The target is a helix-turn-helix transcriptional regulator from Eubacteriales.

Target sequence: MQNRLKELRKSRHLTQEELGEKISVTQQNVSKYENDVYEMPVDVLVKVSRCFNVTIEYLLGLTEIKRDIAGQVVVNEAVDEYYDFIEAFKSLSDEDKELIWSIIEKMKQIRRGKGCTNDDECCNL

Starting antibody Fv, numbered sequentially along each chain: VH: QVQLVQSGAEVKKPGASVKVSCKAFGYTTTFPRSHWVRQAPGQGLEWVGWINLNSGNINYAQKFQGRVTMTRDTSISTAYMELSRLRSDDTAVYYCARRGYFLHGRPIWGQGTMVTVSS VL: DIQMTQSPSSVSASVGDRVTIACRASESIYEELNWYQQRPGKAPQLLIYAADTLPSGVPSRFSGSGSGTDFTLTINSLQPEDFATYYCQQALSEQKTFGGGTKLEIK

Here is the predicted structure of the unmutated complex.
């Protein structure tokens, strides 16, 4: 079945290996899913849907509607709340964006190292 | 600016080992894999392997299994590649490379380390 | 391992020329092919990934095409800085392999 996995992966600038790490799938299986050699199992469909904040129907190419109403509200609220930061960040050079991102990732790593007490929230970021 | 700086040129005899370092300056990239690629004089590129600097996971080219060891020191953002039981055909420039998220998929390369193996 | 074969091994061309370089995989790699440019004495630089996609900052005179086993890199209107060696690399297998390279020389 034709799907949007490759498109979504590229929109986040991920290699197949890097996507596989995020969804606990081998690079080989990512390639097979992207090229319609294997169909994605349900657990992979759910992980990808959550990773990209898209519906499974959109992922499978069955609709052009990327998100349901609840998913779209999450995006709209984030844009409204962080608009000034988003515009400031967009104006940075790629090198400066990389610097800021590396700081964010380092702080997230320190937070994980201080111990999560809830499995569902261990990487609540 | 993110920059990868490699250790200096090495001259070794057959049977010895060499350890090449690759340190990130500025700030580390968001993708933790450090790749190693070598190039013999006048020859093409050959992939040696990668190490994940966060987890320590490795993936070596089959040709180098048993001779290559990749390690890291996360406190100084440095990857290491050690090649043992050197032969004259290991003479090459050894490059490290890492990806940045906002550099739109383009890796950042070290300057290369020339390793010469001669009797 | 997936073997990558490049042709020609060298090309002599003038500024302004159009050049095409071929890369063939020993088995299907779908679109999982990268092209690298290496100037003399420098590290390689990624030029094209996923057969046809240009990273930011790569001039539009470069283009890639192909899928399966047969791929091409095309350089329209060569510039002086384009005289370099070009490598294809398959990215499908975890055991990465490069083509033998194509040296592009000034005529």

Every structure and binding outcome here is computed, and none is measured.

## Mutant 1

Problem: Heavy-chain Gly100 grazes target Glu98, and light-chain Tyr30 rests against target Asn35. What do heavy-chain G100L and light-chain Y30D do to affinity?

Solution: They lower predicted affinity, so the starting Fv remains the working design. No reliable pose emerges. Lost glycine flexibility or lost aromatic packing could be responsible.

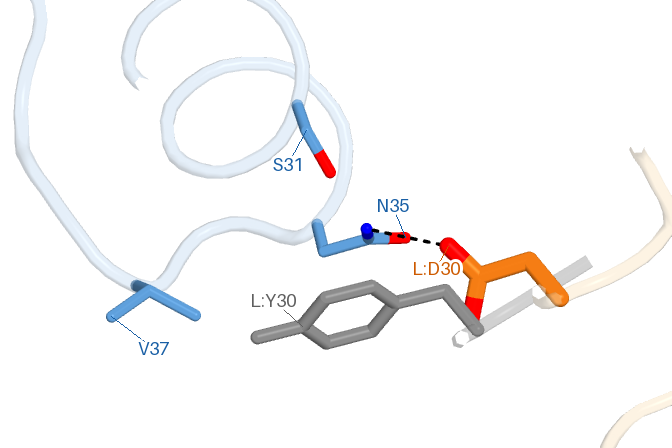
Light-chain Y30D near target Ser31, Asn35 and Val37, with the old side chain gray, the new one orange and target residues blue. These views use one predicted model apiece and draw its polar contacts as dashes; the text follows the consensus of the predictions, so the two can differ.

## Mutant 2

Problem: Heavy-chain Phe31 lies against target Leu14 and Glu18. Heavy-chain Phe102 contacts target Phe89, Lys97 and Trp101, and its backbone hydrogen-bonds to target Glu98. On a budget reserved for improved binders, does heavy-chain F31S with F102G qualify?

Solution: It doesn't; predicted binding falls. The mutant cannot be placed with confidence, plausibly because removing two rings leaves less nonpolar surface to bury.

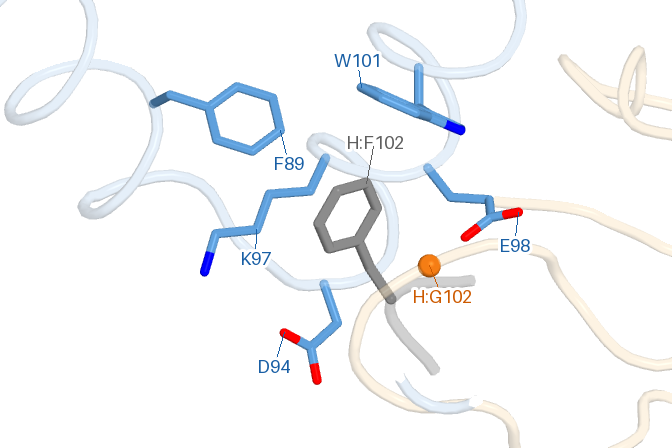
Heavy-chain F102G, overlaid on the earlier pose, near target Phe89, Lys97 and Trp101.

## Mutant 3

Problem: Heavy-chain Arg99 forms a salt bridge with target Glu18 and hydrogen-bonds to the backbone of target His13. Heavy-chain Phe102 meets target Phe89 and Trp101. With heavy-chain R99Q and F102M, does the binder hold on any differently?

Solution: Yes, its predicted hold weakens, and the pose is uncertain. Glutamine cannot form the salt bridge, and methionine lacks a flat ring; either may matter.

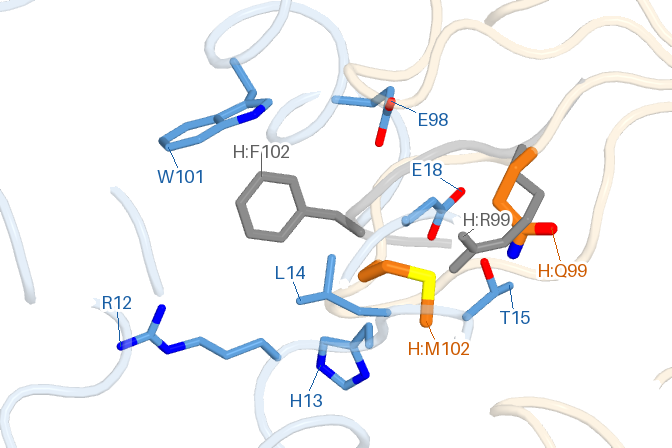
Heavy-chain R99Q and F102M, overlaid on the earlier pose, near target His13, Glu18 and Trp101.

## Mutant 4

Problem: Light-chain Glu31 pairs with target Lys6, while heavy-chain Phe102 sits against target Phe89 and Trp101. Is binding better with heavy-chain F102G and light-chain E31D?

Solution: No, it is predicted to be worse, with no dependable pose. Aspartate preserves the charge while glycine removes a whole side chain, making F102G the likelier cause.

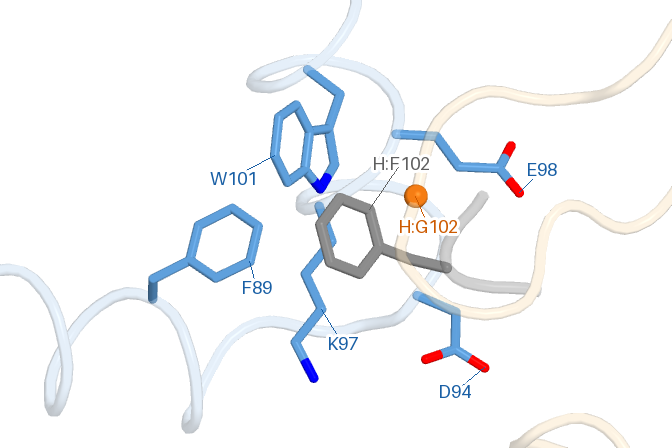
Heavy-chain F102G near target Phe89, Lys97 and Trp101.

## Mutant 5

Problem: Heavy-chain Asn54 has no consistent target contact, and light-chain Ala50 only brushes target Lys10. What do heavy-chain N54D and light-chain A50E do to affinity?

Solution: They raise predicted affinity greatly, and both enter the working design. Light-chain Glu50 forms salt bridges with target Arg9 and Lys10, while heavy-chain Asp54 finds no steady partner. The pose shifts: heavy-chain His35 and Asn52 gain hydrogen bonds to target Glu17 and Glu21, respectively, and light-chain Glu32 loses its bridge to target Arg9. Placing an acid beside two basic residues probably explains the gain, though neither change is tested alone.

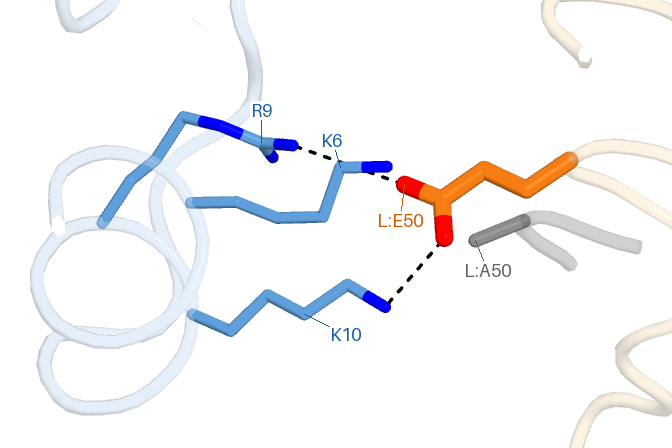
Light-chain A50E near target Lys6, Arg9 and Lys10.

## Mutant 6

Problem: Heavy-chain Tyr101 now leans on target Glu98, and light-chain Tyr30 on target Asn35 and Val37. If only stronger binders merit the expense, does heavy-chain Y101F with light-chain Y30R qualify?

Solution: It doesn't; computed binding drops sharply, and no clear pose remains. Arginine may be unwelcome near the target's basic residues, or the lost heavy-chain hydroxyl may matter.

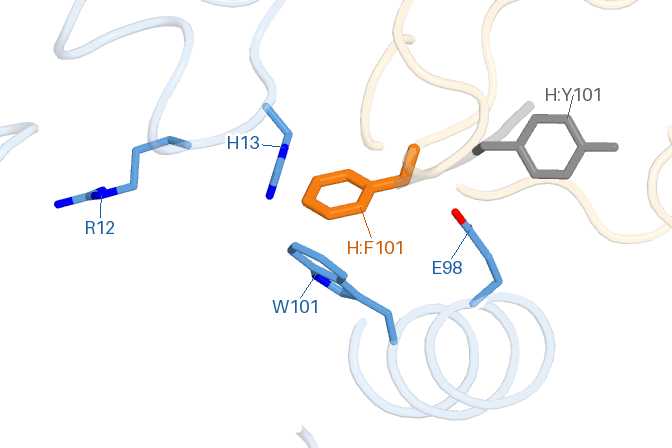
Heavy-chain Y101F, overlaid on the earlier pose, near target His13, Glu98 and Trp101.

## Mutant 7

Problem: Heavy-chain Arg99 still engages target His13 and Glu18, while heavy-chain Phe102 now lies against target Trp101, Ser102 and Glu105. Do heavy-chain R99H and F102W alter the binder's hold?

Solution: Yes, the modelled hold is much weaker, and the new contacts are uncertain. Histidine, shorter and mostly neutral, probably forfeits the salt bridge, and tryptophan may be too bulky.

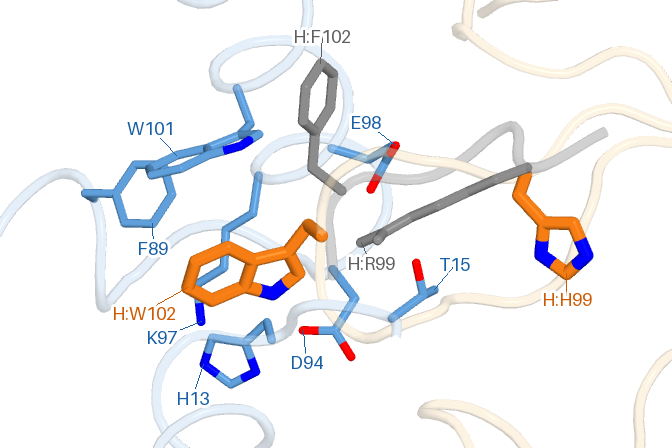
Heavy-chain R99H and F102W near target His13, Thr15, Glu98 and Trp101.

## Mutant 8

Problem: Light-chain Tyr30 contacts target Asn35 and Val37. Light-chain Glu94 touches target Thr26 and makes backbone-mediated hydrogen bonds with target Gln27 and Gln28. Is binding better with light-chain Y30D and E94S?

Solution: No, it is predicted to be worse. In a shifted pose, light-chain Asp30 has no steady partner and light-chain Ser94 scarcely reaches target Gln28. Both smaller side chains seem to give up useful contact.

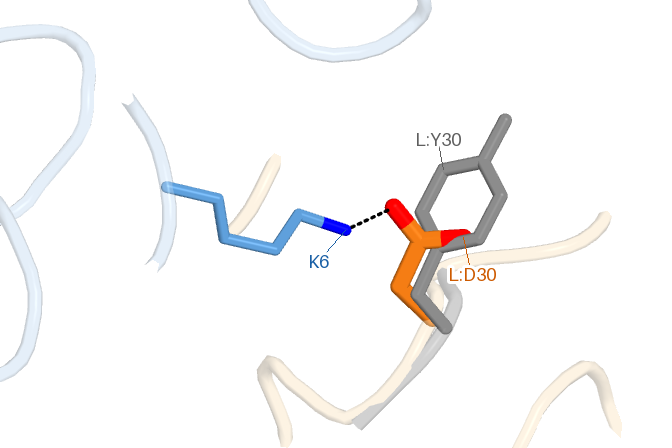
Light-chain Y30D with target Lys6, the old binder overlaid on the new pose.

## Mutant 9

Problem: Heavy-chain Phe102 rests on the target helix bearing Trp101, and light-chain Glu94 engages target Thr26 through Gln28. What do heavy-chain F102G and light-chain E94S do to affinity?

Solution: They lower predicted affinity steeply, leaving no trustworthy pose. Mutant 8 shares E94S and suffers less, which suggests that losing the phenylalanine is costly.

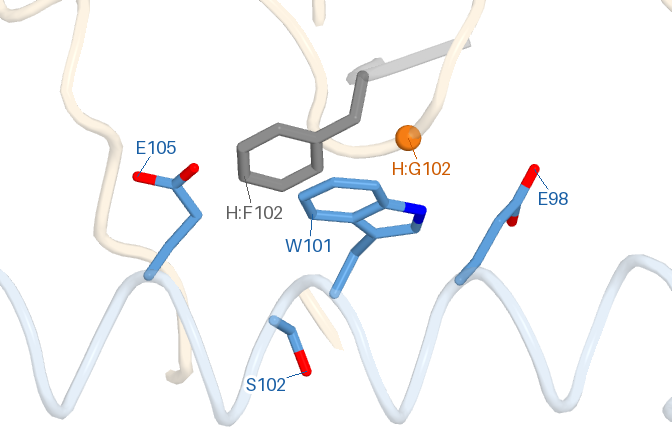
Heavy-chain F102G near target Trp101, Ser102 and Glu105.

## Mutant 10

Problem: Light-chain Tyr30 touches target Asn35 and Val37, and light-chain Glu50 bridges target Arg9 and Lys10. With funds only for tighter binders, does light-chain Y30D with E50A qualify?

Solution: It doesn't; expected binding falls a long way. The pose is unresolved, but alanine cannot form salt bridges, which probably compounds the loss of the ring.

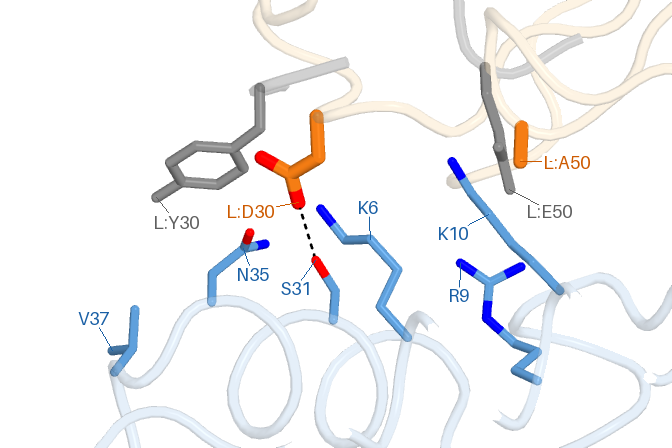
Light-chain Y30D and E50A near target Arg9, Lys10, Asn35 and Val37.

## Mutant 11

Problem: Heavy-chain Phe102 and Leu103 both contact target Trp101. The leucine also touches target Asp94, Lys97 and Glu98, and its backbone hydrogen-bonds to target His13 and Glu98. Does the binder hold on differently with heavy-chain F102S and L103Q?

Solution: Yes, its predicted grip is far weaker, with no convincing pose. Two polar side chains are probably poor replacements for a hydrophobic pair against tryptophan.

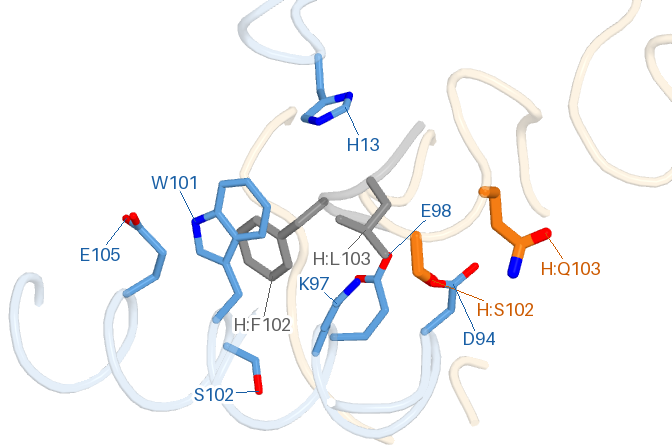
Heavy-chain F102S and L103Q, overlaid on the earlier pose, near target Lys97, Glu98 and Trp101.

## Mutant 12

Problem: Heavy-chain Leu103 lies along the target helix from Asp94 to Trp101, and light-chain Tyr30 meets target Asn35 and Val37. Is binding better with heavy-chain L103G and light-chain Y30D?

Solution: No, it is computed to be much worse. The pose moves, with heavy-chain Gly103 only skimming target Asp94 and light-chain Asp30 hydrogen-bonding to target Ser31. That bond apparently cannot repay the lost packing.

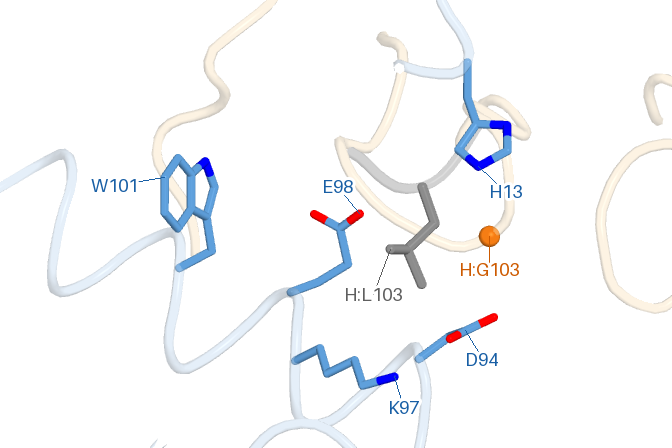
Heavy-chain L103G near target Asp94, Lys97, Glu98 and Trp101.

## Mutant 13

Problem: Heavy-chain Phe102 and Leu103 cover target Trp101 and its acidic neighbours Asp94, Glu98 and Glu105. What do heavy-chain F102W and L103E do to affinity?

Solution: They cut predicted affinity sharply, and no reliable pose emerges. Glutamate may be repelled by those acids, and the larger ring may fit poorly.

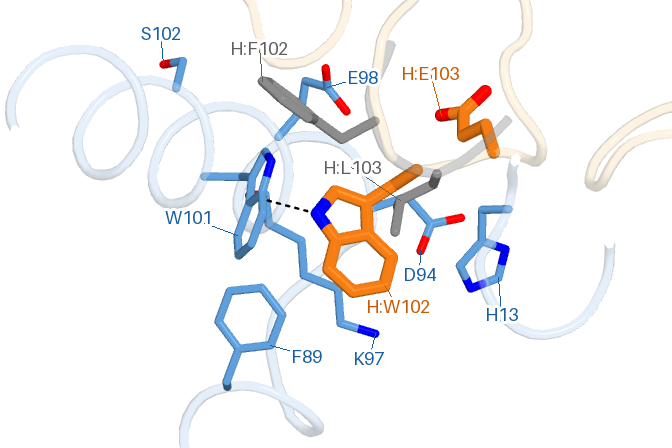
Heavy-chain F102W and L103E near target Asp94, Glu98 and Trp101.

## Mutant 14

Problem: Light-chain Glu31 now only brushes target Asn35, and light-chain Leu92 lightly touches target Gln27, Gln28, Ser31 and Lys32. If the budget covers only improvements, does light-chain E31D with L92Y qualify?

Solution: It qualifies; predicted binding rises, and both changes join the working design. Light-chain Asp31 forms a salt bridge with target Lys6. Light-chain Tyr92 settles against target Ser31 and Lys32, its backbone hydrogen-bonding to target Gln27. Charge pairing, broader packing or both apparently outweigh the lost bond between heavy-chain His35 and target Glu17. Mutant 4 also carries E31D, adding to the suspicion that F102G causes that decline.

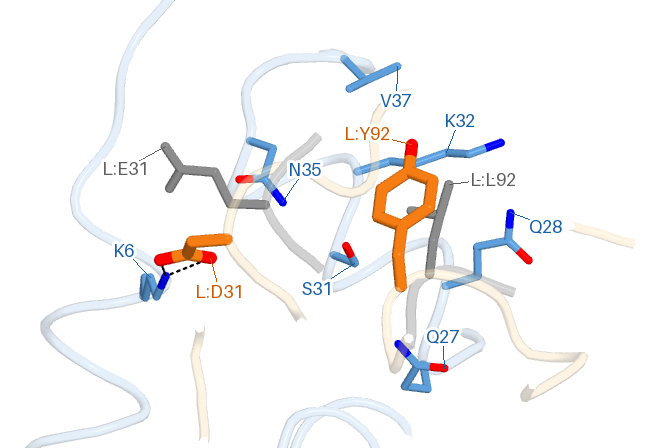
Light-chain E31D and L92Y near target Lys6, Gln27, Ser31 and Lys32.

## Mutant 15

Problem: Light-chain Tyr30 still contacts target Asn35 and Val37, and light-chain Glu50 still pairs with target Arg9 and Lys10. In this background, do light-chain Y30D and E50A alter the hold?

Solution: Yes, the predicted hold loosens greatly. In a shifted pose, light-chain Asp30 bridges to target Lys6 and hydrogen-bonds to target Gln16, Ser31 and Asn35, but sits near the like charge of target Glu34. Light-chain Ala50 hardly reaches target Lys10. The new polar contacts seem unable to offset the repulsion and the lost bridges and packing.

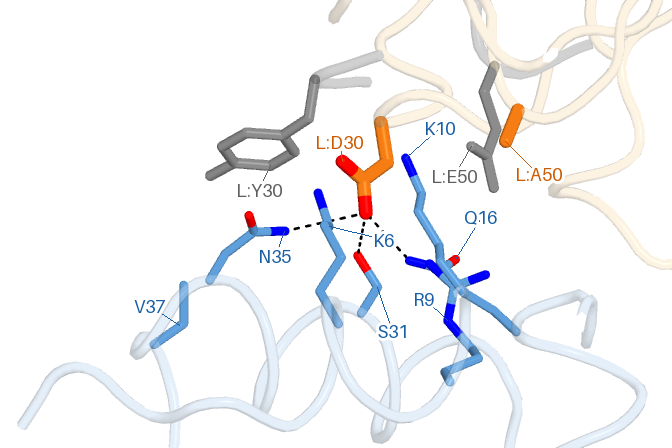
Light-chain Y30D and E50A near target Lys6, Arg9, Lys10, Gln16 and Asn35.

## Mutant 16

Problem: Heavy-chain Phe31 now only grazes target Glu18, and light-chain Thr53 has no steady partner. Is binding better with heavy-chain F31N and light-chain T53E?

Solution: Yes, it is predicted to be better, and the working design takes both. Heavy-chain Asn31 hydrogen-bonds to target Glu18, and light-chain Glu53 forms a salt bridge with target Lys10. An amide likely suits a carboxylate better than a loosely placed ring does, and another acid complements the basic patch. Either change could supply the gain.

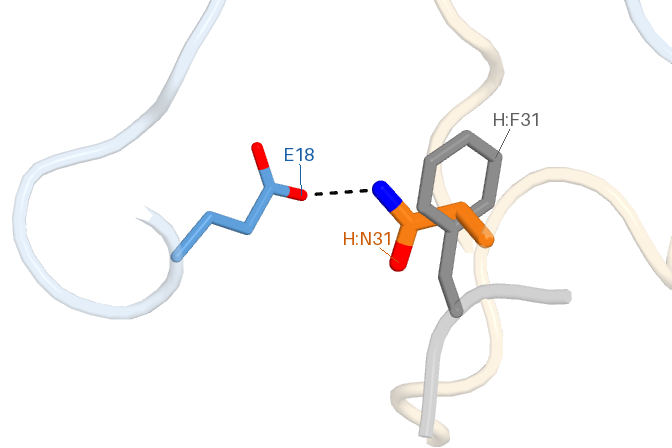
Heavy-chain F31N near target Glu18.

## The resulting design

Mutant 16 is the best overall, predicted to bind far better than the start. It carries heavy-chain F31N and N54D with light-chain E31D, A50E, T53E and L92Y.

Final sequence: VH: QVQLVQSGAEVKKPGASVKVSCKAFGYTTTNPRSHWVRQAPGQGLEWVGWINLDSGNINYAQKFQGRVTMTRDTSISTAYMELSRLRSDDTAVYYCARRGYFLHGRPIWGQGTMVTVSS VL: DIQMTQSPSSVSASVGDRVTIACRASESIYDELNWYQQRPGKAPQLLIYEADELPSGVPSRFSGSGSGTDFTLTINSLQPEDFATYYCQQAYSEQKTFGGGTKLEIK

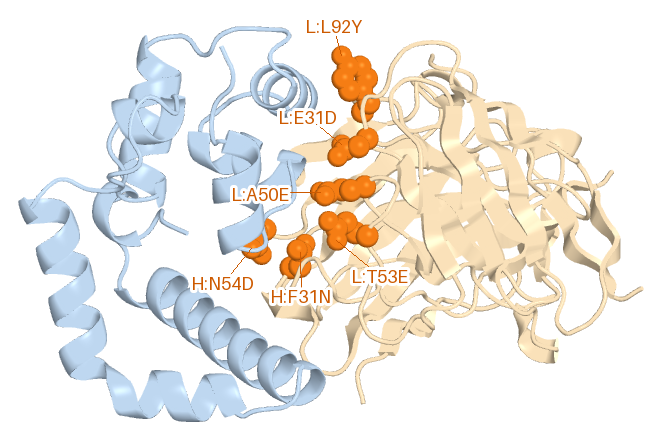
The final complex, with the target pale blue, the binder pale orange and side chains that differ from the start as orange spheres.

The predictions favor acids at light-chain positions 31, 50 and 53, facing target Lys6, Arg9 and Lys10. The target's acids call for bases and hydrogen-bond donors: light-chain Lys96 for target Glu17, heavy-chain Arg99 and Asn31 for target Glu18, and heavy-chain Arg33 and Asn52 for target Glu21. Light-chain Glu94 hydrogen-bonds to the target backbone at Gln27 and Gln28, and heavy-chain Asp54 reaches target Gln109 in the final model.

For packing, they favor tyrosines at light-chain positions 30 and 92, against target Asn35 and Val37 and target Ser31, respectively. They also favor keeping heavy-chain Tyr101, Phe102 and Leu103, a largely hydrophobic loop tip whose partners vary between models. In the final one, its rings meet target His13 and Trp101, and its leucine lies against target Lys10 and His13 through Thr15.

Because the changes come in pairs, advice on any single position is an inference. With that caveat, the predictions argue against replacing heavy-chain Arg99 or Phe102, shrinking heavy-chain Leu103 or making it polar, putting a charge at light-chain position 30, and removing the acid at light-chain position 50.